Engineer: The target is a nucleotidyltransferase domain-containing protein from Thermodesulfovibrio. Its sequence: MKKIRGYKKKYMKIIEQLKNLCLNYYKDRLIAVVVFGSVAKGMFSPVSDVDLLIILKNRKSQYREYSDYYDNVESKISVGDLMVEINPIFKSIRELSIRIPYLWNTEFLILYDKENFFRDFLKKLQEFKEKFLVFHTNPFDYIKVLNDKQGTF
The starting binder is a 65-residue minibinder. Its sequence: MNLTQIARYVRDGFLIIVYRDEDGNLIYVIEKLIPWKPDPGAEYIDPDELAVIALKLARHERRLQ
How does this design sit on the target?

Analyst: First, a caution: the structures and every effect on binding discussed here come from computer prediction, not from a laboratory test, so whether any of these designs really binds is unknown. In the model, the binder's third strand pairs backbone to backbone with the target: Leu26 with Val145 and Tyr28 with Ile143. Its second strand and a nearby loop face the target's Phe36, Ile89, Pro101 and Tyr102, with Asp12 in that loop forming a salt bridge to the target's Lys91. The binder's helix lies along the target's Tyr63, Tyr66 and Tyr70.

Engineer: This design is the first incumbent. Round 1 makes two changes: isoleucine 27 to valine on strand 3, and leucine 55 to glutamine on the helix. What happens?

Analyst: Predicted binding is unchanged, so the incumbent stays. Val27 keeps Ile27's contacts with the target's Tyr142 and Lys144. Leu55 touches Tyr63, Tyr66 and Ser67; Gln55 gives up Ser67 but adds a side-chain hydrogen bond to the backbone of Tyr63. That polar gain may offset the lost nonpolar contact.

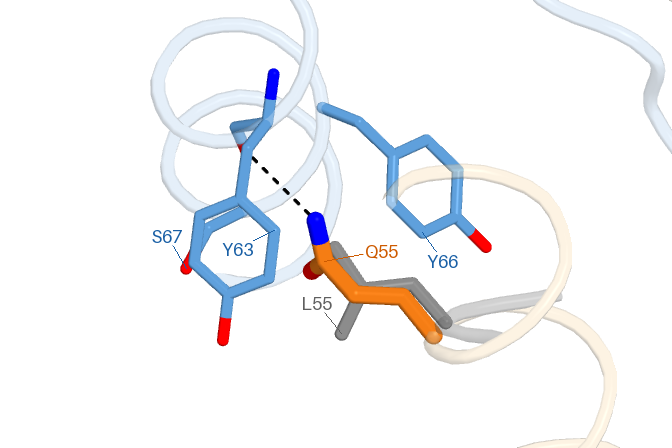
Close-up of leucine 55 to glutamine, with the old side chain gray, the new one orange, and the target's Tyr63, Tyr66 and Ser67 blue. Only one of the repeated predictions is pictured each time, with dashes for its possible hydrogen bonds; the description keeps to bonds found in a majority of the models.

Engineer: Round 2 stays on strand 3, with leucine 26 to isoleucine and tyrosine 28 to methionine. How does the pair fare?

Analyst: It comes out level with the incumbent in the prediction, and is not carried forward. Both positions keep their backbone pairing with the target, 26 with Val145 and 28 with Ile143. Met28 still covers Pro101, Trp104 and Val145, as Tyr28 does, and also reaches Phe153. All the side chains involved are largely nonpolar, which probably explains the tolerance.

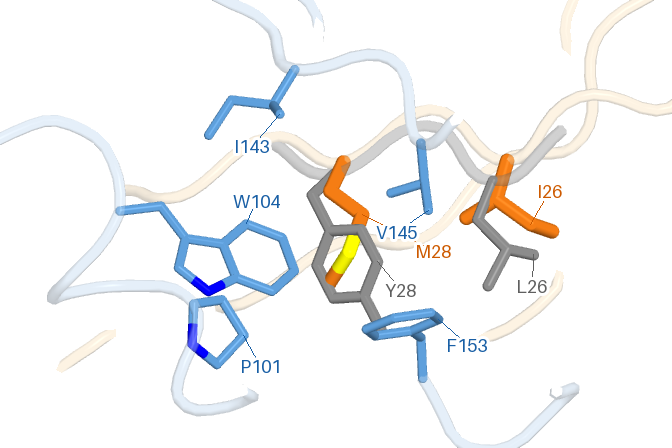
Close-up of tyrosine 28 to methionine and leucine 26 to isoleucine, with the target's Pro101, Trp104, Ile143, Val145 and Phe153.

Engineer: Round 3 changes tryptophan 36 to phenylalanine in a loop and arginine 59 to phenylalanine on the helix. Does that shift anything?

Analyst: No difference in predicted affinity, and the incumbent holds. Trp36 rests against the target's Glu85, a contact Phe36 does not keep. Arg59 hydrogen-bonds to Tyr66 and lies against Tyr66 and Tyr70; Phe59 keeps both tyrosines without the hydrogen bond. Elsewhere, the binder's Met1 gains Phe140. An aromatic ring plausibly suits the two tyrosines, which may soften the losses.

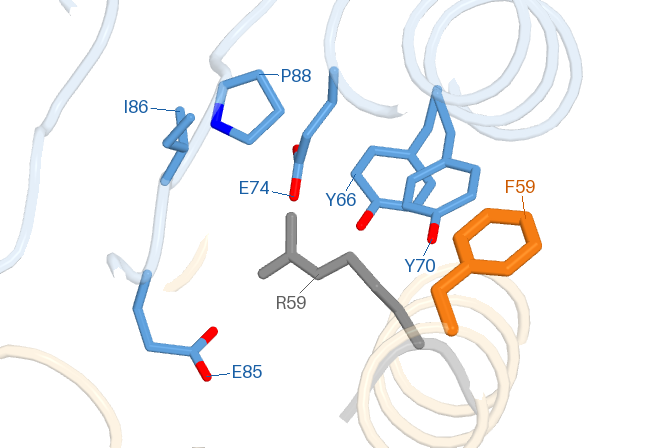
Close-up of arginine 59 to phenylalanine, with the target's Tyr66, Tyr70, Glu74, Glu85, Ile86 and Pro88.

Engineer: Round 4 changes arginine 11 to glutamine at the end of strand 1, and aspartate 12 to methionine in the loop beside it. What does the prediction say?

Analyst: The pair is predicted to bind better, and both changes are carried forward into a new incumbent. Arg11 has only a marginal contact with the target's Tyr102, while Gln11 sits firmly against it. Asp12 gives up its salt bridge with Lys91 and its hydrogen bond to Tyr102; Met12 keeps Ile89 and Tyr102 and adds Gln62. A nonpolar side chain probably suits Ile89 and the tyrosine ring better than a charge does, though the round cannot separate the two changes. Met1 also gains Phe140, and Gly24 gains a backbone hydrogen bond to Gln150.

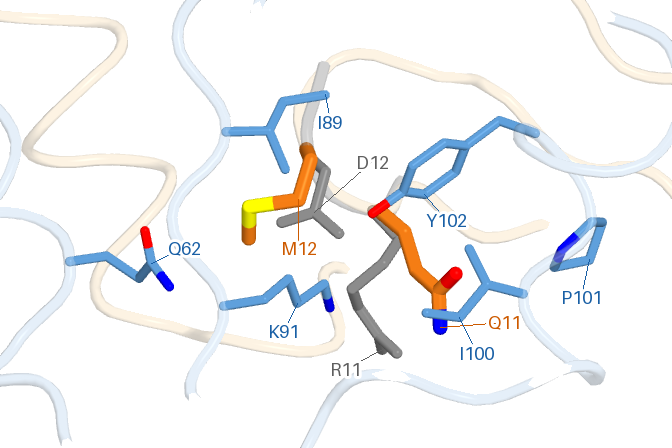
Close-up of aspartate 12 to methionine and arginine 11 to glutamine, with the target's Gln62, Ile89, Lys91, Ile100, Pro101 and Tyr102.

Engineer: Round 5 works on the helix of the new incumbent: aspartate 48 to lysine and leucine 55 to isoleucine. What is the result?

Analyst: Predicted binding is much weaker, and the incumbent stays. Asp48 touches Ser61 and Gln62, and its side chain hydrogen-bonds to the backbone of Gln62 and Tyr63. Lys48 keeps only a trace of contact with Gln62. Ile55 holds on to Leu55's two tyrosines, 63 and 66, but Val52 loses Tyr63. The reversed charge at 48 is the likelier problem, though the pair is not separated.

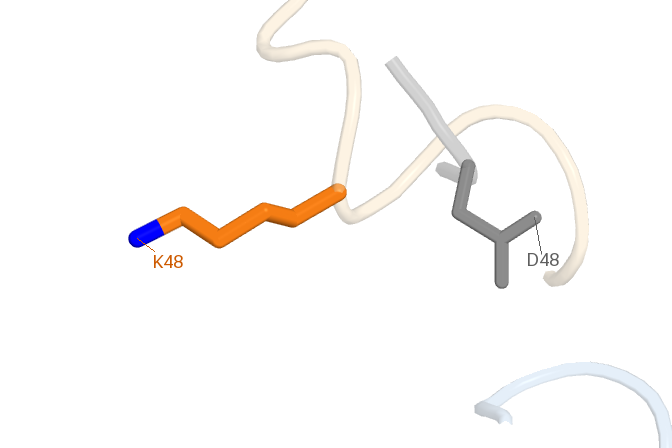
Close-up of aspartate 48 to lysine, with the old binder laid onto the new pose; no target residue is close enough to be drawn.

Engineer: Round 6 changes arginine 20 to glutamine on strand 2 and isoleucine 27 to aspartate on strand 3. How does it compare?

Analyst: It falls far behind in the prediction, and neither change is kept. Arg20 only grazes Gln150, while Ile27 lies against the target's Tyr142 and Lys144. With both changes in, the model no longer places the binder with any confidence, so there are no new contacts to read. A small charged side chain probably covers Tyr142 poorly, even with Lys144 nearby.

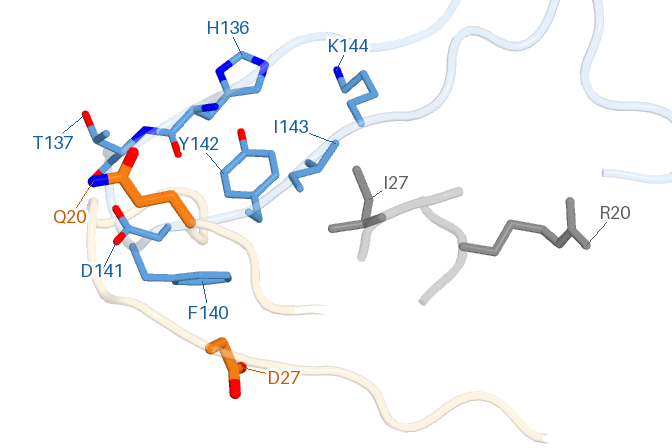
Close-up of isoleucine 27 to aspartate and arginine 20 to glutamine, the variant laid onto the earlier design's pose, with the target's His136, Thr137, Phe140, Asp141, Tyr142, Ile143 and Lys144.

Engineer: Round 7 brings in two tyrosines: phenylalanine 14 to tyrosine on strand 2 and arginine 59 to tyrosine on the helix. What follows?

Analyst: Predicted affinity is far lower, so the incumbent remains. Before the change, Phe14 sits against the target's Phe36 and Tyr102, and Arg59 hydrogen-bonds to Tyr66 while touching Tyr70. Afterwards the model finds no trustworthy placement. The contacts do not explain why, or which tyrosine matters more.

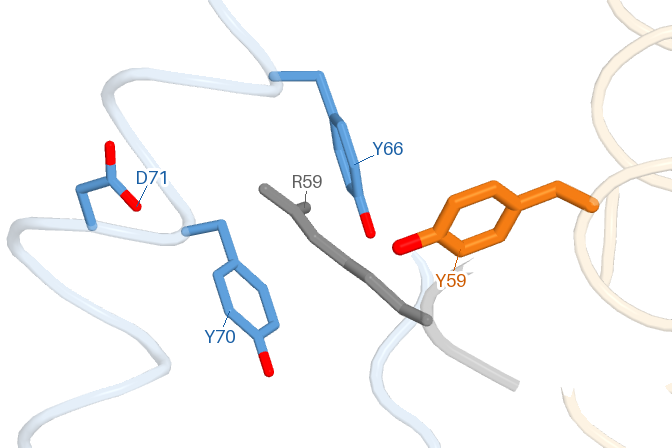
Close-up of arginine 59 to tyrosine, the variant laid onto the earlier design's pose, with the target's Tyr66, Tyr70 and Asp71.

Engineer: Round 8 changes two basic residues on the helix: lysine 56 to leucine and arginine 59 to lysine. Where does that land?

Analyst: The pair is expected to hurt binding badly, and the incumbent is untouched. Lys56 leans on Tyr66, and Arg59 hydrogen-bonds to Tyr66 and touches Tyr70; neither replacement holds a lasting contact. Asp48 also loses its hydrogen bond to the backbone of Tyr63, and Val52 loses Tyr63. Since Lys59 keeps the positive charge, charge alone is probably not enough there.

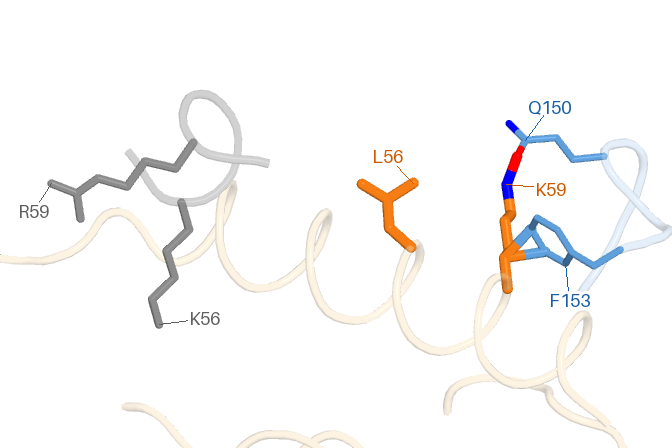
Close-up of arginine 59 to lysine and lysine 56 to leucine, the old binder laid onto the new pose, with the target's Gln150 and Phe153.

Engineer: Round 9 changes methionine 12 to phenylalanine in the loop and leucine 26 to isoleucine on strand 3. Better, worse or level?

Analyst: The variant is predicted to bind worse, and Met12 and Leu26 stay. Phe12 keeps Gln62, Ile89 and Tyr102 and adds a backbone hydrogen bond to Asn87. Ile26 keeps its pairing with Val145 but loses Gln150. Lys56 gains a hydrogen bond to Asn87 and Arg59 a contact with Tyr66, while Gly24 loses its bond to Gln150 and Asn25 its bond to the backbone of Asn147. The bulkier ring at 12 may fit less easily, but the contacts are too mixed to settle it.

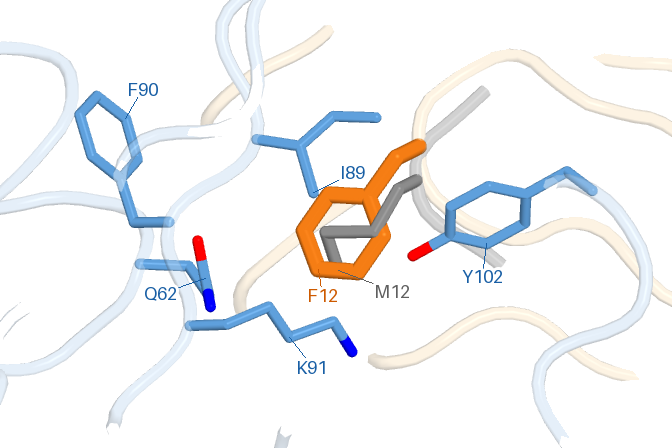
Close-up of methionine 12 to phenylalanine, with the target's Gln62, Ile89, Phe90, Lys91 and Tyr102.

Engineer: Round 10 changes methionine 1 to tyrosine at the start of the chain and valine 52 to leucine on the helix. What is predicted?

Analyst: Weaker binding than the incumbent, which stays. Met1 touches the target's Phe140 and Tyr142, whereas Tyr1 touches Pro139 instead. Val52 reaches Gln62, Tyr63 and Tyr66, whereas Leu52 keeps only Tyr66. Leucine's extra size may fit poorly there, but the blame could be shared.

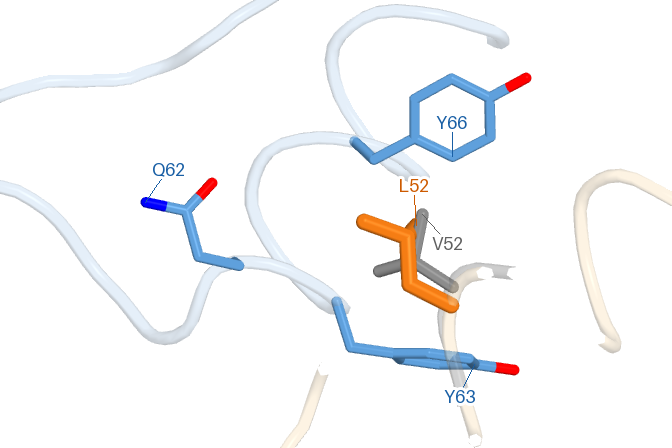
Close-up of valine 52 to leucine, with the target's Gln62, Tyr63 and Tyr66.

Engineer: Round 11 puts two leucines on strand 3, glycine 24 to leucine and isoleucine 30 to leucine. What is the outcome?

Analyst: Predicted binding is much weaker, and both changes are dropped. Gly24 makes a backbone hydrogen bond to Gln150, and Ile30 lies against Pro101 and Tyr102. The variant has no reliable placement, so its contacts cannot be compared. Swapping glycine for leucine adds a lot of bulk, which may be part of the trouble.

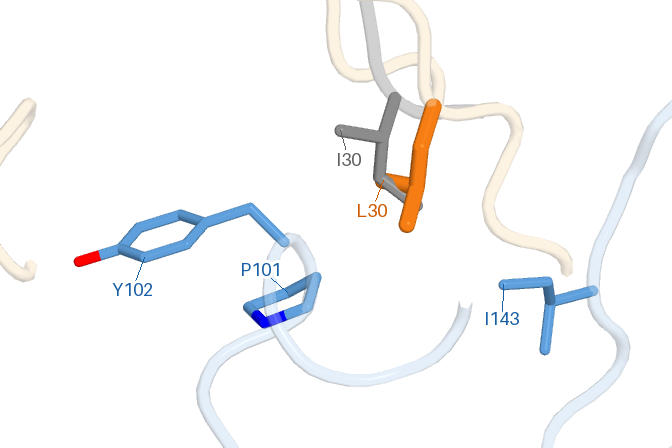
Close-up of isoleucine 30 to leucine, with the target's Pro101, Tyr102 and Ile143.

Engineer: Round 12 changes methionine 12 to aspartate, together with leucine 50 to lysine on the helix. How does that rank?

Analyst: It comes out behind in the prediction, and the incumbent stays. Asp12 regains the salt bridge with Lys91 and the hydrogen bond to Tyr102, but loses Met12's contact with Gln62. Position 50 has no lasting contact with the target before or after. As in round 4, the nonpolar side chain seems to suit this spot better than the charge.

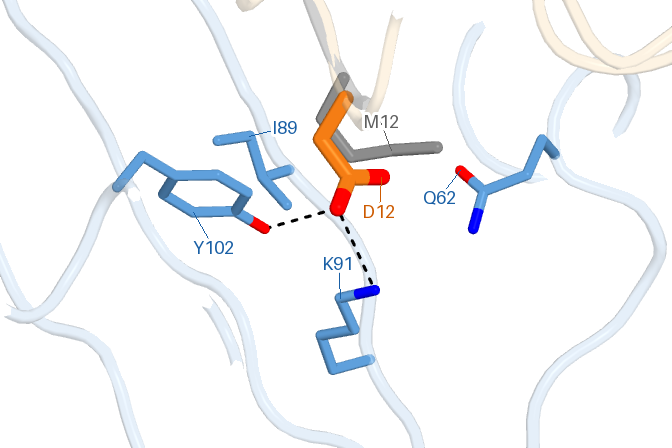
Close-up of methionine 12 to aspartate, with the target's Gln62, Ile89, Lys91 and Tyr102.

Engineer: Round 13 changes isoleucine 34 to proline in a loop and arginine 59 to tyrosine on the helix. What changes?

Analyst: Predicted affinity is lower, so Ile34 and Arg59 remain. Position 34 does not engage the target in either version. Tyr59 touches Tyr66 and Tyr70 but lacks arginine's hydrogen bond to Tyr66. Lys32 gains Asp51, Leu55 gains Ser67 and Lys56 gains a hydrogen bond to Asn87, while the bonds from Gly24 to Gln150 and from Asn25 to the backbone of Asn147 disappear. These gains and losses do not clearly explain the result.

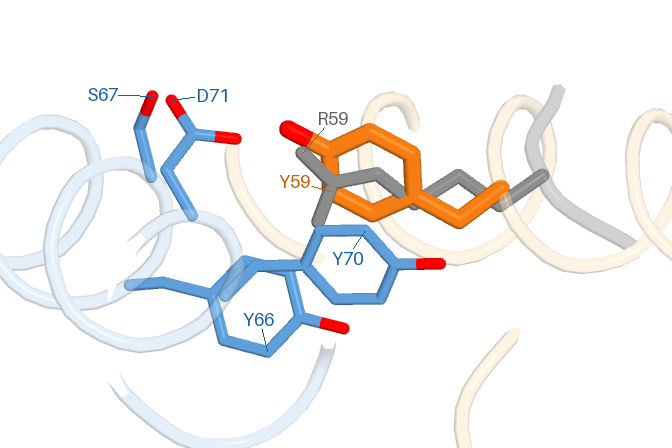
Close-up of arginine 59 to tyrosine, with the target's Tyr66, Ser67, Tyr70 and Asp71.

Engineer: Round 14 changes leucine 3 to tryptophan in the first loop and lysine 56 to arginine on the helix. What does the model make of it?

Analyst: The pair is expected to help, and both changes go into a new incumbent. Leu3 only brushes Phe140, while Trp3 lies against Phe140 and Tyr142. Lys56 touches Tyr66; Arg56 keeps that contact and adds a salt bridge with Glu85, plus hydrogen bonds to Asn87 and the backbone of Ile86. Met1 gains Pro139. Aromatic contact and opposite charges both plausibly contribute, in shares the round cannot divide.

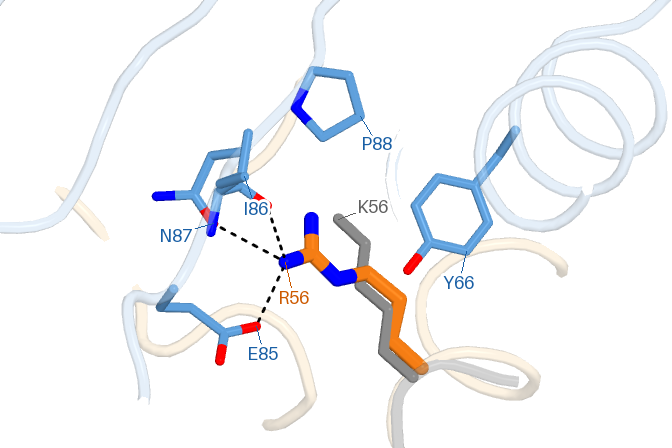
Close-up of lysine 56 to arginine, with the target's Tyr66, Glu85, Ile86, Asn87 and Pro88.

Engineer: Round 15, on this new incumbent, changes aspartate 23 to serine in a loop and isoleucine 30 to glycine on strand 3. What now?

Analyst: The variant is predicted to bind far worse, and the incumbent stays. Asp23 has only a faint contact with Asn147, and Ser23 has none that lasts. Ile30 covers Pro101 and Tyr102, and Gly30 covers neither. Phe14 gains Ile89, Asp46 gains Gln62, and Asp48 trades its contact with Ser61 for a hydrogen bond. Glycine has no side chain to fill the space isoleucine leaves, a likely part of the loss.

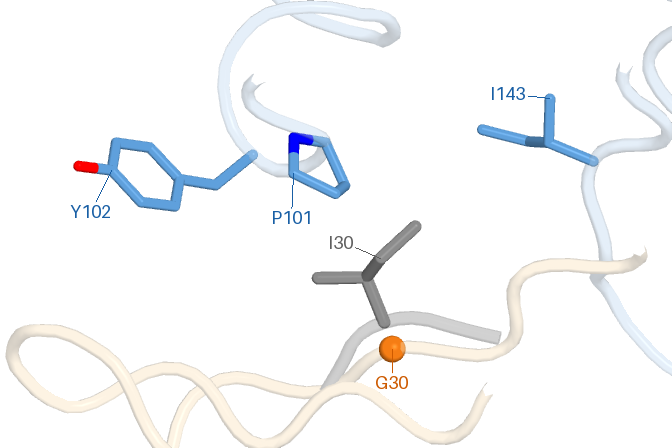
Close-up of isoleucine 30 to glycine, with the target's Pro101, Tyr102 and Ile143.

Engineer: Round 16 changes glutamine 11 to methionine on strand 1 and arginine 59 to phenylalanine on the helix. How does it do?

Analyst: Predicted binding is weaker, and neither change is adopted. Met11 touches Tyr102 just as Gln11 does. Phe59 keeps Tyr70 but not the hydrogen bond to Tyr66, and Asp48 loses Ser61 and its bond to the backbone of Tyr63. The missing polar contacts may matter, though Phe59 made no difference as part of round 3's pair.

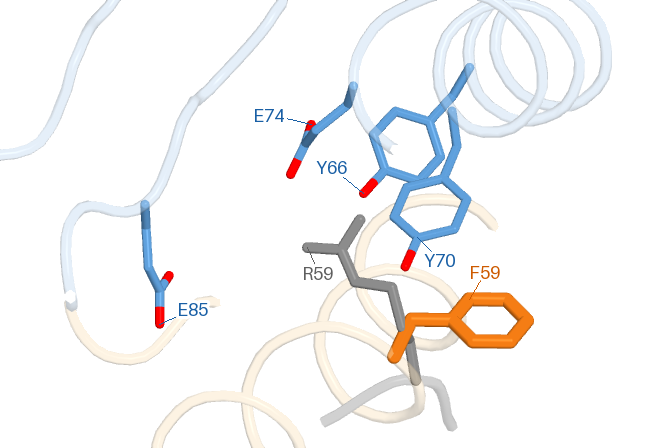
Close-up of arginine 59 to phenylalanine, with the target's Tyr66, Tyr70, Glu74 and Glu85.

Engineer: Round 17 changes phenylalanine 14 to glutamate on strand 2 and alanine 51 to leucine on the helix. What is the effect?

Analyst: A large drop in predicted affinity, so the incumbent holds. Phe14 sits against Phe36 and Tyr102, but Glu14 has no lasting contact. Leu51 touches Gln62, Tyr63 and Tyr66, where Ala51 has only Tyr63. The whole binder shifts: Met12 swaps Gln62 for Phe36, Ile30 loses Pro101 and Tyr102, Asn25 gains Leu146, and Asp48 forms a salt bridge with Lys91. A charge probably suits the aromatic surroundings of position 14 badly, but Leu51 could share the blame.

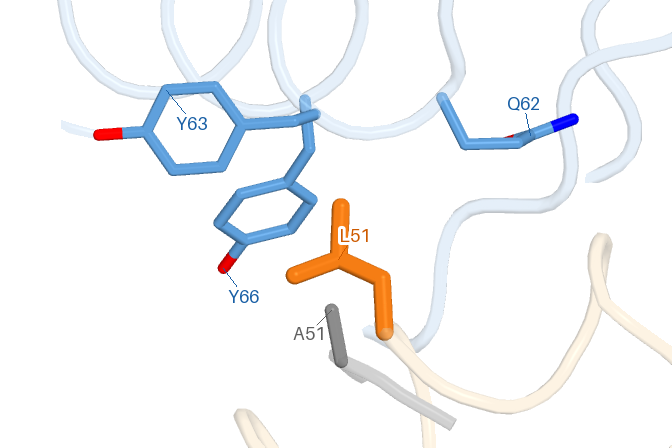
Close-up of alanine 51 to leucine, the old binder laid onto the new pose, with the target's Gln62, Tyr63 and Tyr66.

Engineer: Round 18 changes phenylalanine 14 to tyrosine on strand 2 and leucine 26 to isoleucine on strand 3. Where does it come out?

Analyst: On a par with the incumbent in predicted binding, so nothing is replaced. Tyr14 keeps Phe36 and Tyr102. Ile26 keeps its pairing with Val145 and adds a backbone hydrogen bond to Gln150. Tyrosine is still aromatic, which probably lets it stand in for phenylalanine here.

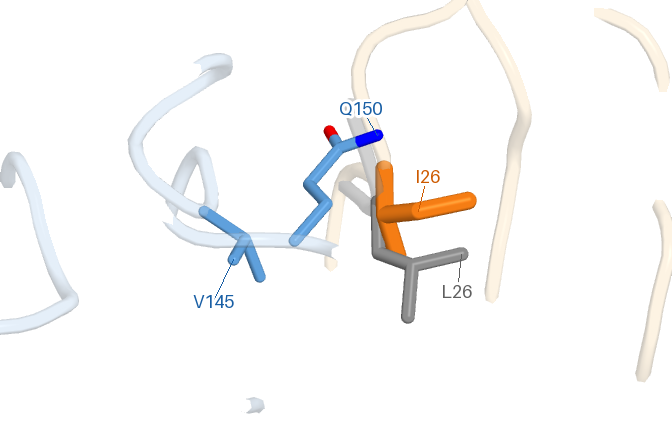
Close-up of leucine 26 to isoleucine, with the target's Val145 and Gln150.

Engineer: Which design stands at the end, and how does it compare with the start?

Analyst: The best is the round 14 incumbent, which carries tryptophan 3, glutamine 11, methionine 12 and arginine 56. Its predicted affinity is much higher than the starting design's. Its sequence: MNWTQIARYVQMGFLIIVYRDEDGNLIYVIEKLIPWKPDPGAEYIDPDELAVIALRLARHERRLQ

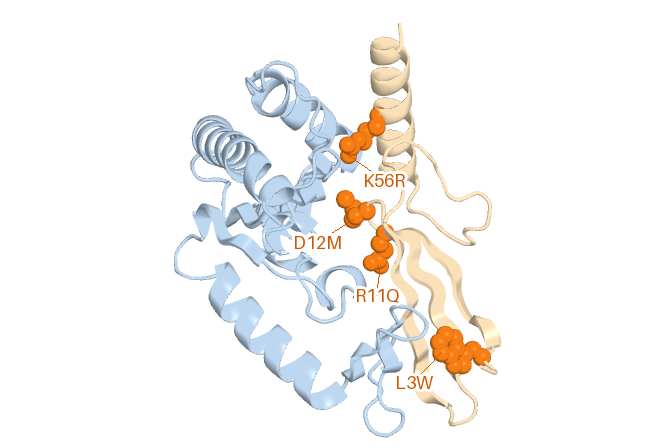
The whole final complex, with the target pale blue, the binder pale orange, and the side chains that differ from the start shown as orange spheres.

Engineer: So what does this target want from a binder?

Analyst: The predictions favor a strand that pairs with the target's Ile143 and Val145. Position 26 accepts leucine or isoleucine in level pairs, 28 accepts tyrosine or methionine, and 27 accepts isoleucine or valine; aspartate at 27 came with a large loss. Isoleucine is the safest choice at 30, against Pro101 and Tyr102, since leucine and glycine both sat in pairs that fell far behind.

Around Phe36, Ile89 and Tyr102, they favor an aromatic residue at 14 and methionine at 12. Glutamate at 14 and aspartate or phenylalanine at 12 all belonged to losing pairs. Tryptophan at 3, facing Phe140 and Tyr142, arrived in a winning pair.

On the helix, they favor aspartate at 48 for the backbone of Gln62 and Tyr63, valine at 52, and arginine at 56 for Glu85. Arginine at 59, beside Tyr66 and Tyr70, was never beaten, though phenylalanine once drew level. The things to avoid are a reversed charge at 48, a charge among the aromatics, and the loss of nonpolar cover over Pro101 and Tyr102. Because every round changed two residues, these remain leanings rather than proofs for any single position.